# Reading the interface of a minibinder and a radical SAM protein

The target is a radical SAM protein from Paenibacillaceae.

Target sequence: MNRFRVHEVCTYSRVNGPGVRAVVWTQGCSIGCKGCFNPSTHSSEQEGIEYNPIELGRTLGKLHVDGITVSGGEPLDQAVHVYDLVRAFREVNPGTALLFTGYTIEAIKKSPEKRRTLLQFDAILAGPYIDAATEIWKGKRLVKVTDRIPESALLPERRVEVIGNEESVYMTGFPTKSVLGMVDQHR

Starting binder sequence: MEVENLEEFKEYLRRYVEWAAGGRQLPQIPVTFKNPIPLEDVARAAREILGDVILIEASPEEIEIQRRR

The predicted pose of the binder on its target:
Amino acid sequence: MNRFRVHEVCTYSRVNGPGVRAVVWTQGCSIGCKGCFNPSTHSSEQEGIEYNPIELGRTLGKLHVDGITVSGGEPLDQAVHVYDLVRAFREVNPGTALLFTGYTIEAIKKSPEKRRTLLQFDAILAGPYIDAATEIWKGKRLVKVTDRIPESALLPERRVEVIGNEESVYMTGFPTKSVLGMVDQHR
Amino acid sequence: MEVENLEEFKEYLRRYVEWAAGGRQLPQIPVTFKNPIPLEDVARAAREILGDVILIEASPEEIEIQRRR
Repeated sequence: MNRFRVHEVCTYSRVNGPGVRAVVWTQGCSIGCKGCFNPSTHSSEQEGIEYNPIELGRTLGKLHVDGITVSGGEPLDQAVHVYDLVRAFREVNPGTALLFTGYTIEAIKKSPEKRRTLLQFDAILAGPYIDAATEIWKGKRLVKVTDRIPESALLPERRVEVIGNEESVYMTGFPTKSVLGMVDQHR
Repeated sequence: MEVENLEEFKEYLRRYVEWAAGGRQLPQIPVTFKNPIPLEDVARAAREILGDVILIEASPEEIEIQRRR
């Protein structure tokens, strides 16, 4: 019914889950995260890019990737489209599916649409992002839907990838420098 | 987002690091250089400011595929 609104797509990421992954960041977030570096992913004023989720899923599935990661603003605000995206991906790609969501598992279970979509994934990092936390993914709960992603492959990594040329680059991931120095409370 | 030169790019990277203090899930953020910046200078700045960086050179075609199926 509603259009699938996407903020950004990355076709080959090494820093957003295990292996080499296609990544989809959905547009919009009803949760209203504070402190977002790129608030445009959460703003209802930003339209994003319209995709057919089935067509996008098939396109990404034909890439030589180890799986798909879905994140963004809040993917489960578009649960039906995310379902179509991931199902279409999995029809043509044997890789795994990983979800980042701000909803708790309790909230997801109360929504048939969100629960149905959750079951398309192999693993889920669920729960609100904790501002001021020093530990990566603090407050998120790892939920393994299947055993297709070993737990050791879901350990947090702190790397940034920079992709581009002399005219433009794009970046994603988790930096290791400067702000992480705040972790050492005994300095 | 558009930056004019290497120094503006470095300032953008410093803001990125400050924002990422809690390990926030970061979307891909395109940065266009108003004046071309040699990739080696981009790489050095990124490693100095961000730390562990995977640098991948990408053609204009590969960049455009990001937004299409």

All structures and outcomes here are computed predictions, untested by experiment.

## The binder's first helix, loops and strand edge

Q: Binder D52 rests against target R159 and shares a backbone hydrogen bond with target V160. True or false: with D52S, the binder is predicted to bind less well than the starting design.

A: False; it is expected to bind just as well. S52 keeps both contacts, which suggests they do not require an acidic side chain. The starting design stays the best so far.

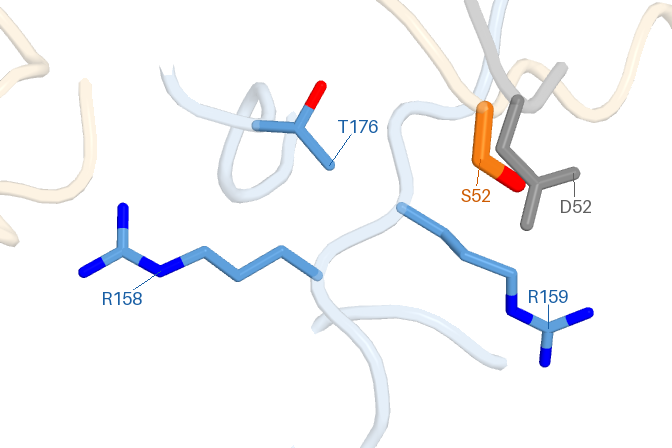
D52S is shown with the old side chain gray, the new one orange, and target R158, R159 and T176 blue. These views use one predicted model apiece and draw its polar contacts as dashes; the description keeps to bonds found in a majority of the models.

Q: W19, in the binder's first helix, lies against target G35, C36 and F37 and hydrogen-bonds to the G35 backbone. Is W19Y an improvement or a regression in predicted binding?

A: A regression, and the variant cannot be reliably placed on the target. Tyrosine probably cannot reproduce the combination of tryptophan's broad ring and well-placed NH. W19 stays.

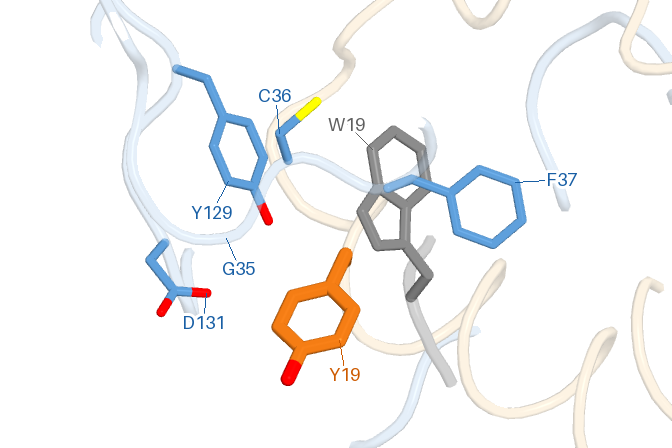
W19Y is shown with target G35, C36, F37, Y129 and D131.

Q: The binder's loop residue P36 touches target E166, while its helical P60 grazes target N165. Are P36R and P60D together likely to make it stickier?

A: No, it is predicted to be less sticky, and its bound position is uncertain. Removing two prolines may loosen the backbone, though neither edit can be blamed alone. Both are dropped.

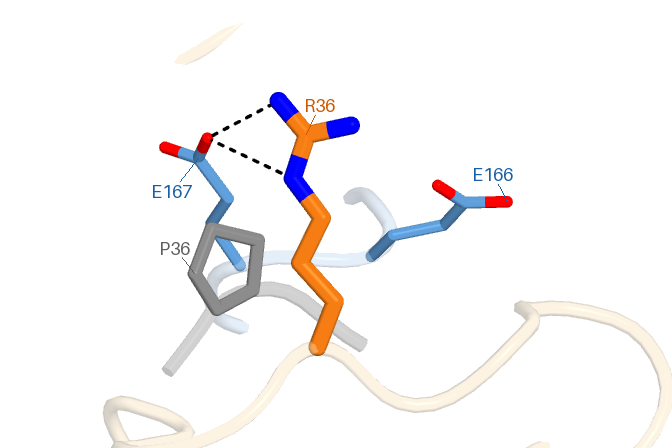
P36R is shown beside target E166 and E167.

Q: Binder A58 sits in a loop, its backbone hydrogen-bonded to target G164 and N165. Would you call the A58Q variant a stronger or weaker binder?

A: Weaker, by prediction, so A58 stays. No dependable arrangement of the complex emerges. Perhaps such a close backbone approach leaves too little room for glutamine.

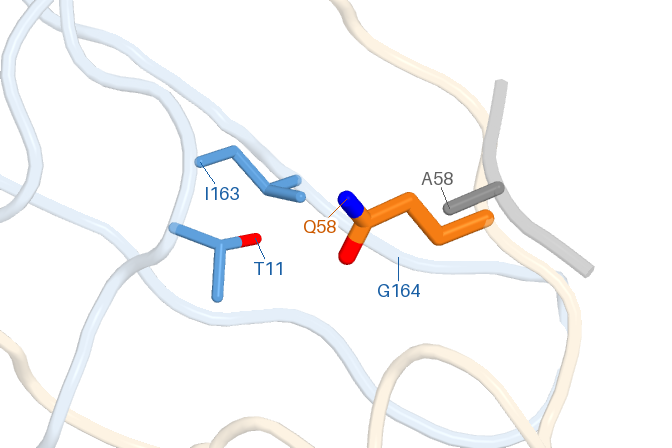
A58Q is shown with target T11, I163 and G164.

Q: Next door, the binder's strand residue E57 only brushes target G164. Does E57Q weaken or strengthen predicted binding?

A: It weakens it, and the binder's placement becomes unreliable. The edit removes a charge with little change in size, and the faint original contact does not explain the loss. E57 stays.

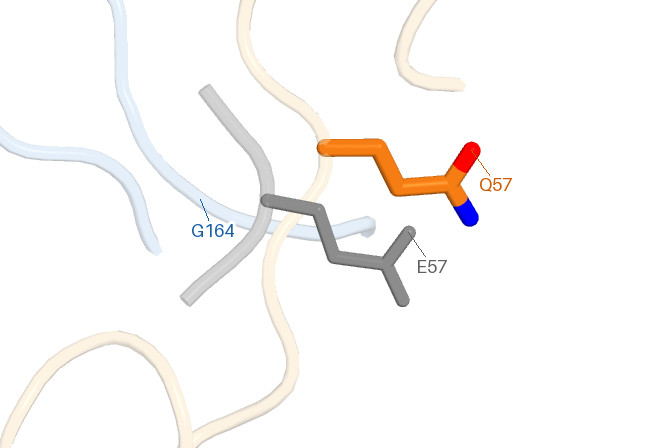
E57Q is shown next to target G164.

Q: Y16, in the binder's first helix, leans on target F37. Is there any predicted binding penalty from Y16L?

A: None; it brings a large bonus and becomes the best design so far. L16 only skims target F37 and M171, but the following binder loop gains hydrogen bonds, from the G22 and G23 backbones to target W137 and from Q25 to target W25. Although some packing is lost elsewhere, the smaller leucine may let that loop settle against the target.

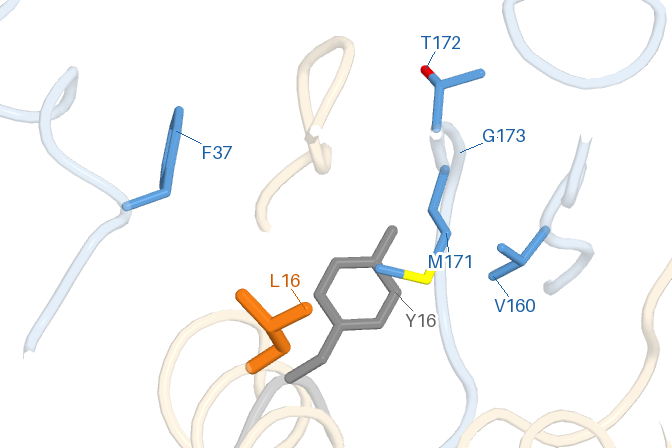
Y16L is shown with target F37, V160, M171, T172 and G173.

## The paired strands and the binder's tail

Q: Binder V31 pairs its strand backbone with target V169, and binder D52 contacts target R159 and V160. True or false: V31G with D52Q is predicted to bind less well than the best design so far.

A: True, by a wide margin, and no trustworthy bound structure results. Glycine is a plausible cause because it tends to destabilize strands, but the two effects are not separated. Neither edit is kept.

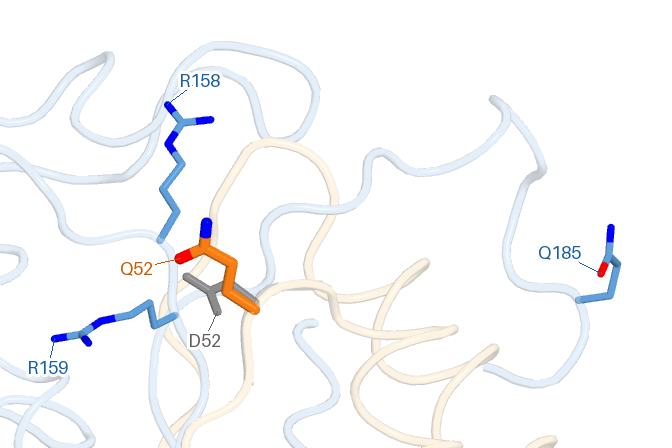
D52Q is shown with target R158, R159 and Q185.

Q: Binder Q28, in the loop just before that strand, presses against target E8, W25 and Y170. In predicted binding, is Q28G an improvement or a regression?

A: An improvement, and it is carried forward. G28 makes only glancing contacts, while binder F9 and V31 gain packing against target V169, and binder Q25 against target N16. Losing the side chain, or gaining flexibility in the loop, may help the neighboring strand seat itself.

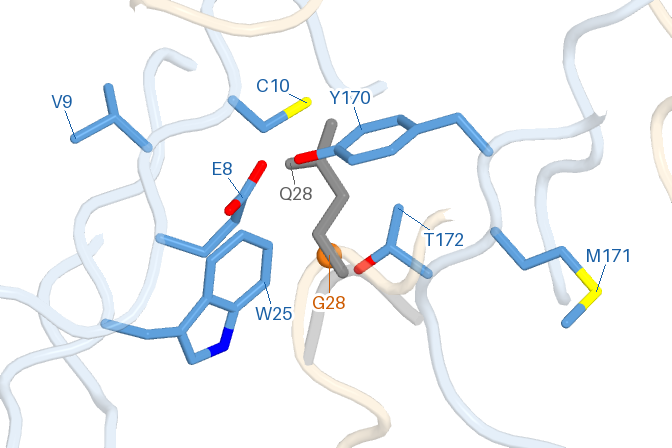
Q28G is shown with target E8, W25, Y170, M171 and T172.

Q: The binder's strand residue P30 scarcely reaches target V169 and Y170, and its tail residue R68 grazes target V9, T11 and Y51. Are P30Y and R68F likely to make it stickier?

A: Yes, it is predicted to be far stickier, and both edits join the best design so far. Y30 lies against target S168 and Y170 and hydrogen-bonds to S168. F68 nestles among target V9, T11, Y51, L56, T59 and L60. Tyrosine suits a strand better than proline, and phenylalanine suits this largely nonpolar patch better than arginine, so either or both could supply the gain.

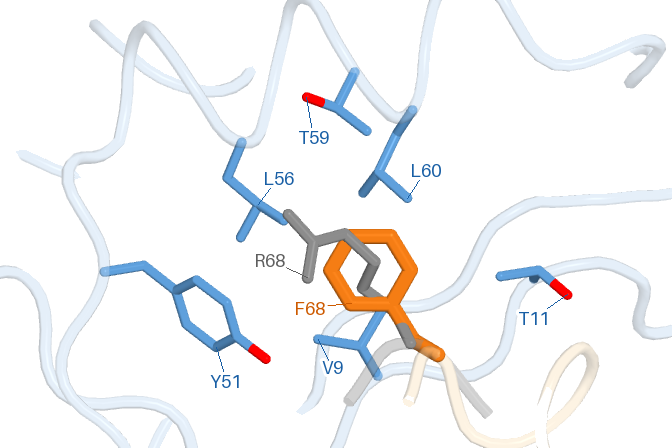
R68F is shown among target V9, T11, Y51, L56, T59 and L60.

Q: Binder V31 now both packs and hydrogen-bonds with target V169. Q66, in the binder's third helix, touches target C10, I163 and Y170 and bonds to the backbone of target T11 and Y12. Would V31P with Q66R give a stronger or weaker binder?

A: A weaker one in the prediction, so both are dropped. P31 retains a backbone bond to target V169 and also touches target M171. R66 forms a salt bridge with target E161, but nears the positive target R14 and loses contact with target C10 and Y170. Strand strain from proline or charge repulsion could be responsible.

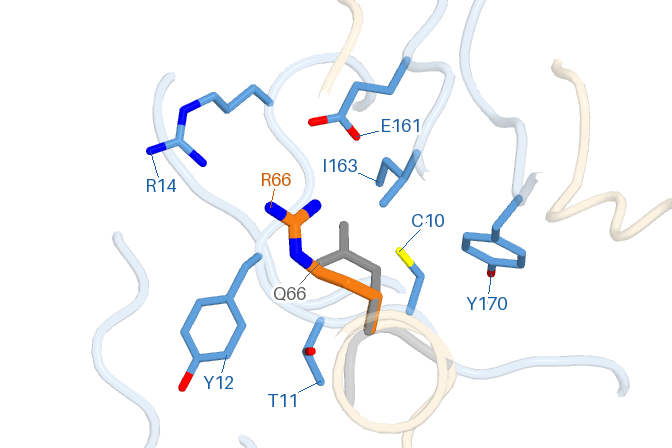
Q66R is shown with target C10, T11, Y12, R14, E161, I163 and Y170.

Q: The binder's loop residue Q25 hydrogen-bonds to target N16, W25 and S71 and rests on target W25 and F174. Binder Q66 sits as just described. Does Q25S with Q66R weaken or strengthen predicted binding?

A: Neither; it holds steady, and the edits are not adopted. S25 keeps the bonds to target N16 and W25. R66 again pairs with target E161, this time preserving glutamine's contacts. Arginine thus seems tolerable here, which points toward V31P in the previous variant without proving it responsible.

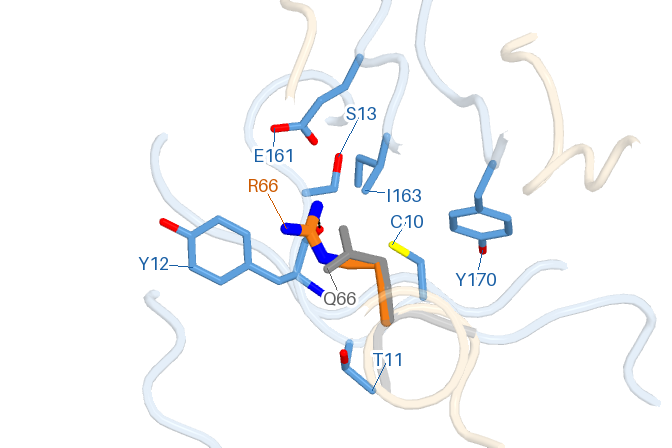
Q66R is shown with target C10, T11, Y12, S13, E161, I163 and Y170.

Q: The binder's strand residue T32 lies against target S168. Is any binding penalty expected from T32N?

A: None, and no bonus either, so T32 stays. N32 merely brushes target E167 and S168, and binder Y30 loses its packing with target Y170. These contacts appear to contribute little by themselves.

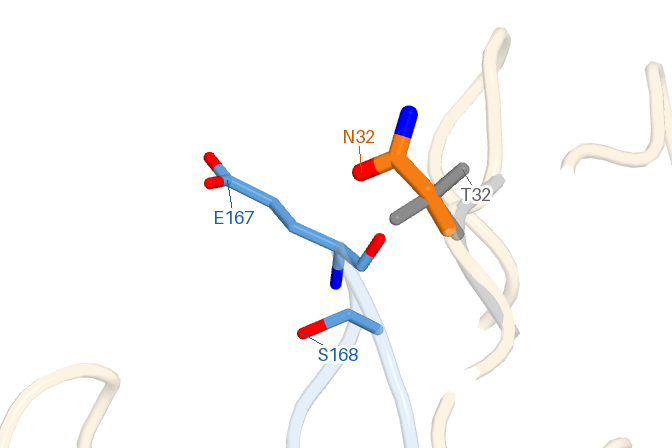
T32N is shown beside target E167 and S168.

Q: Binder F33 stretches along target E166, E167, S168 and V169, with a backbone bond to E167. True or false: F33D lowers predicted binding relative to the best design so far.

A: True, and sharply, so F33 stays. D33 hardly reaches target E167 and S168. Binder F9 also loses target V169 and M171, and binder P36 loses target E166. The aromatic ring probably braces this whole region in a way a small, charged side chain cannot.

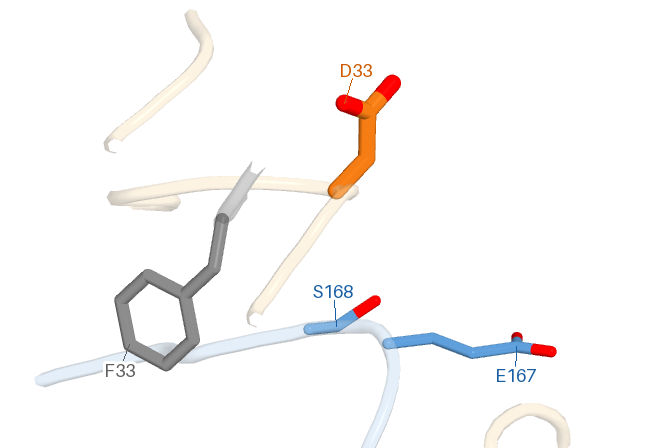
F33D is shown near target E167 and S168, with the old binder overlaid on the new pose.

## Side chains along and around the strands

Q: Binder D52 now forms a salt bridge with target R159, packs against it and target T176, and makes backbone bonds to target V160 and T176. Is D52E a predicted improvement or regression?

A: Neither; it performs on par, and D52 stays. E52 loses the salt bridge but still touches target R159 and keeps both backbone bonds. As with serine earlier, the backbone seems to matter more than the side chain.

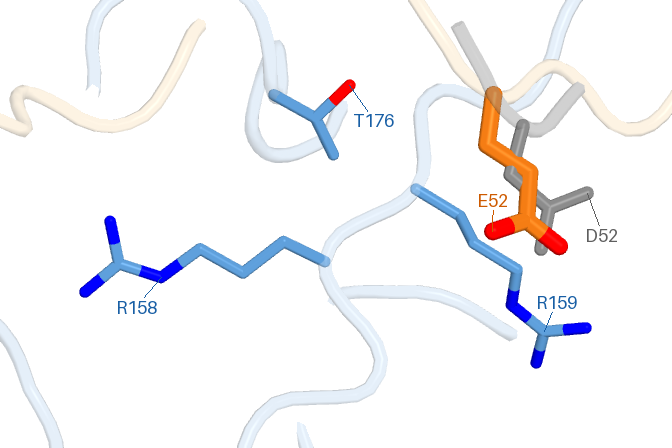
D52E is shown with target R158, R159 and T176.

Q: Binder Q25 still hydrogen-bonds to target N16, W25 and S71. Is Q25M likely to make the binder stickier?

A: No, predicted binding is about unchanged, and Q25 stays. M25 gives up those bonds and fits against target N16, W25, S71, F100 and F174. In this partly aromatic site, added packing may make up for the lost polar contacts.

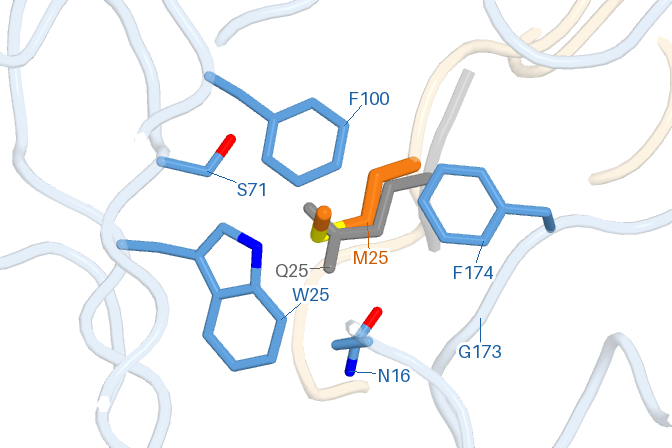
Q25M is shown among target N16, W25, S71, F100 and F174.

Q: The binder's loop residue G22 lightly touches target Y129, and its strand residue I29 pairs backbones with target M171. Would G22V with I29L make a stronger or weaker binder?

A: Weaker, as modelled, and neither is kept. V22 finds no consistent target contact, L29 keeps the backbone bond, and binder L50 and Q66 lose bonds to target K177 and Y12, respectively. The loop may need glycine's flexibility, or the strand may prefer isoleucine's branching near the backbone.

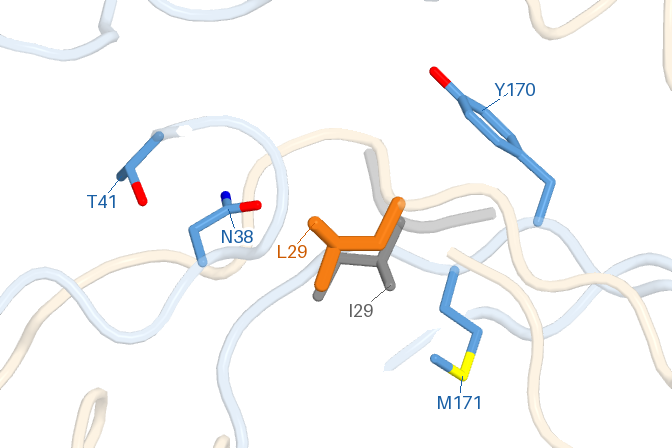
I29L is shown with target N38, T41, Y170 and M171.

Q: The binder's strand residue I56 rests on target R14 and I163 and pairs backbones with target V162 and G164, while binder E57 skims G164. Do I56Y and E57P weaken or strengthen predicted binding?

A: Neither; it stays level, and the edits are set aside. Y56 and P57 reproduce the old contacts, so the strand pairing apparently tolerates them. Since proline also removes the charge at binder position 57, charge alone is an unconvincing explanation for the E57Q result.

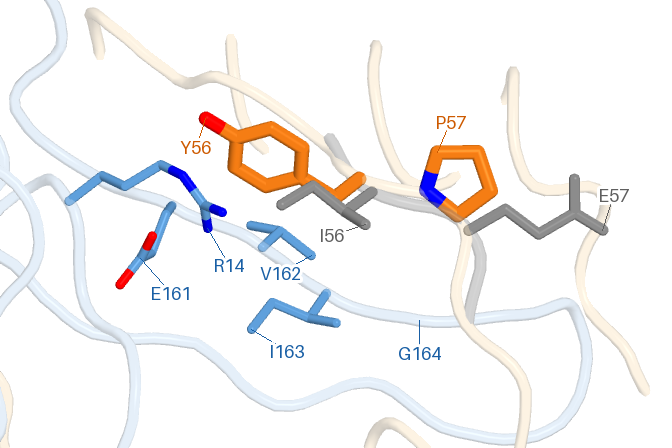
I56Y and E57P are shown with target R14, E161, V162, I163 and G164.

Q: R67, in the binder's third helix, leans on target Y170. Is there any predicted binding penalty from R67V?

A: Yes, a large one, so R67 stays. V67 still touches target Y170, but binder Q66 no longer does, and binder L50 loses its backbone bond to target K177. Valine is poorly suited to helices and may disturb this one, though the contacts hardly explain so large a drop.

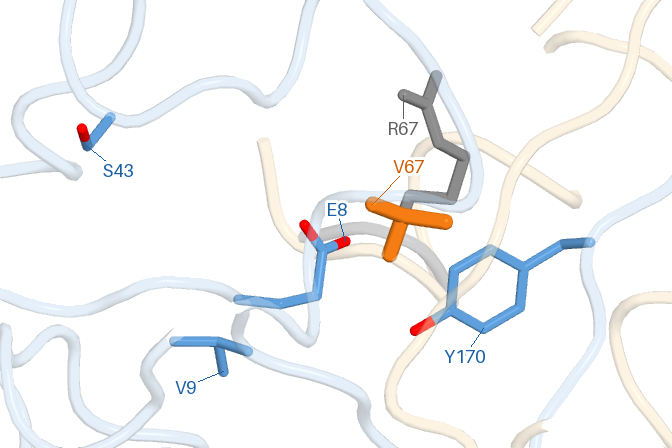
R67V is shown with target E8, V9, S43 and Y170.

## The interface as a whole

The best design overall carries Y16L, Q28G, P30Y and R68F, and is predicted to bind far better than the starting design.

Its sequence: MEVENLEEFKEYLRRLVEWAAGGRQLPGIYVTFKNPIPLEDVARAAREILGDVILIEASPEEIEIQRFR

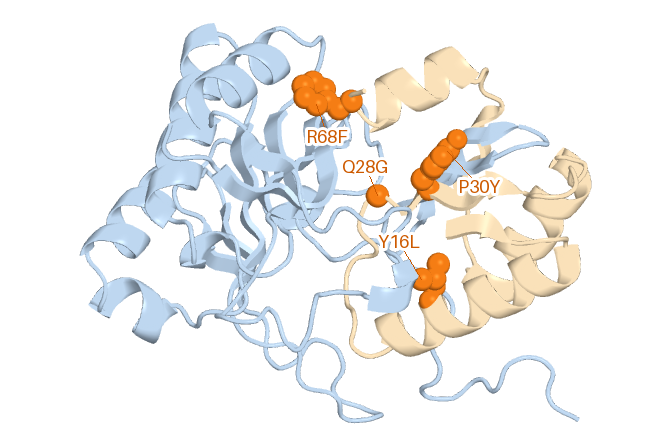
The whole final complex is shown with the target pale blue, the binder pale orange, and side chains that differ from the start as orange spheres.

The predictions favor a binder that pairs backbones with two target segments. Binder I29, V31 and F33 bond to target M171, V169 and E167, while binder D52, I54, I56 and A58 run along target V160, V162 and G164.

Around this framework, they favor large aromatic side chains at binder positions 19 and 33, leucine over tyrosine at 16, glycine at 28, a small alanine at 58 and arginine over valine at 67. Binder Y30 and F68 are favored as a pair, the first against target S168 and Y170 and the second in the nonpolar patch around target V9, Y51, L56 and L60. There is more freedom at binder position 25, which accepts hydrogen bonding or packing, at 32, which accepts asparagine, and at 52, which accepts serine or glutamate.

The predictions argue most strongly against aspartate at binder position 33, valine at 67 and V31G with D52Q. They also disfavor W19Y, E57Q and A58Q. On the less direct evidence of paired edits, they suggest avoiding glycine or proline at binder position 31, replacing the prolines at 36 and 60 with charged residues, and combining G22V with I29L.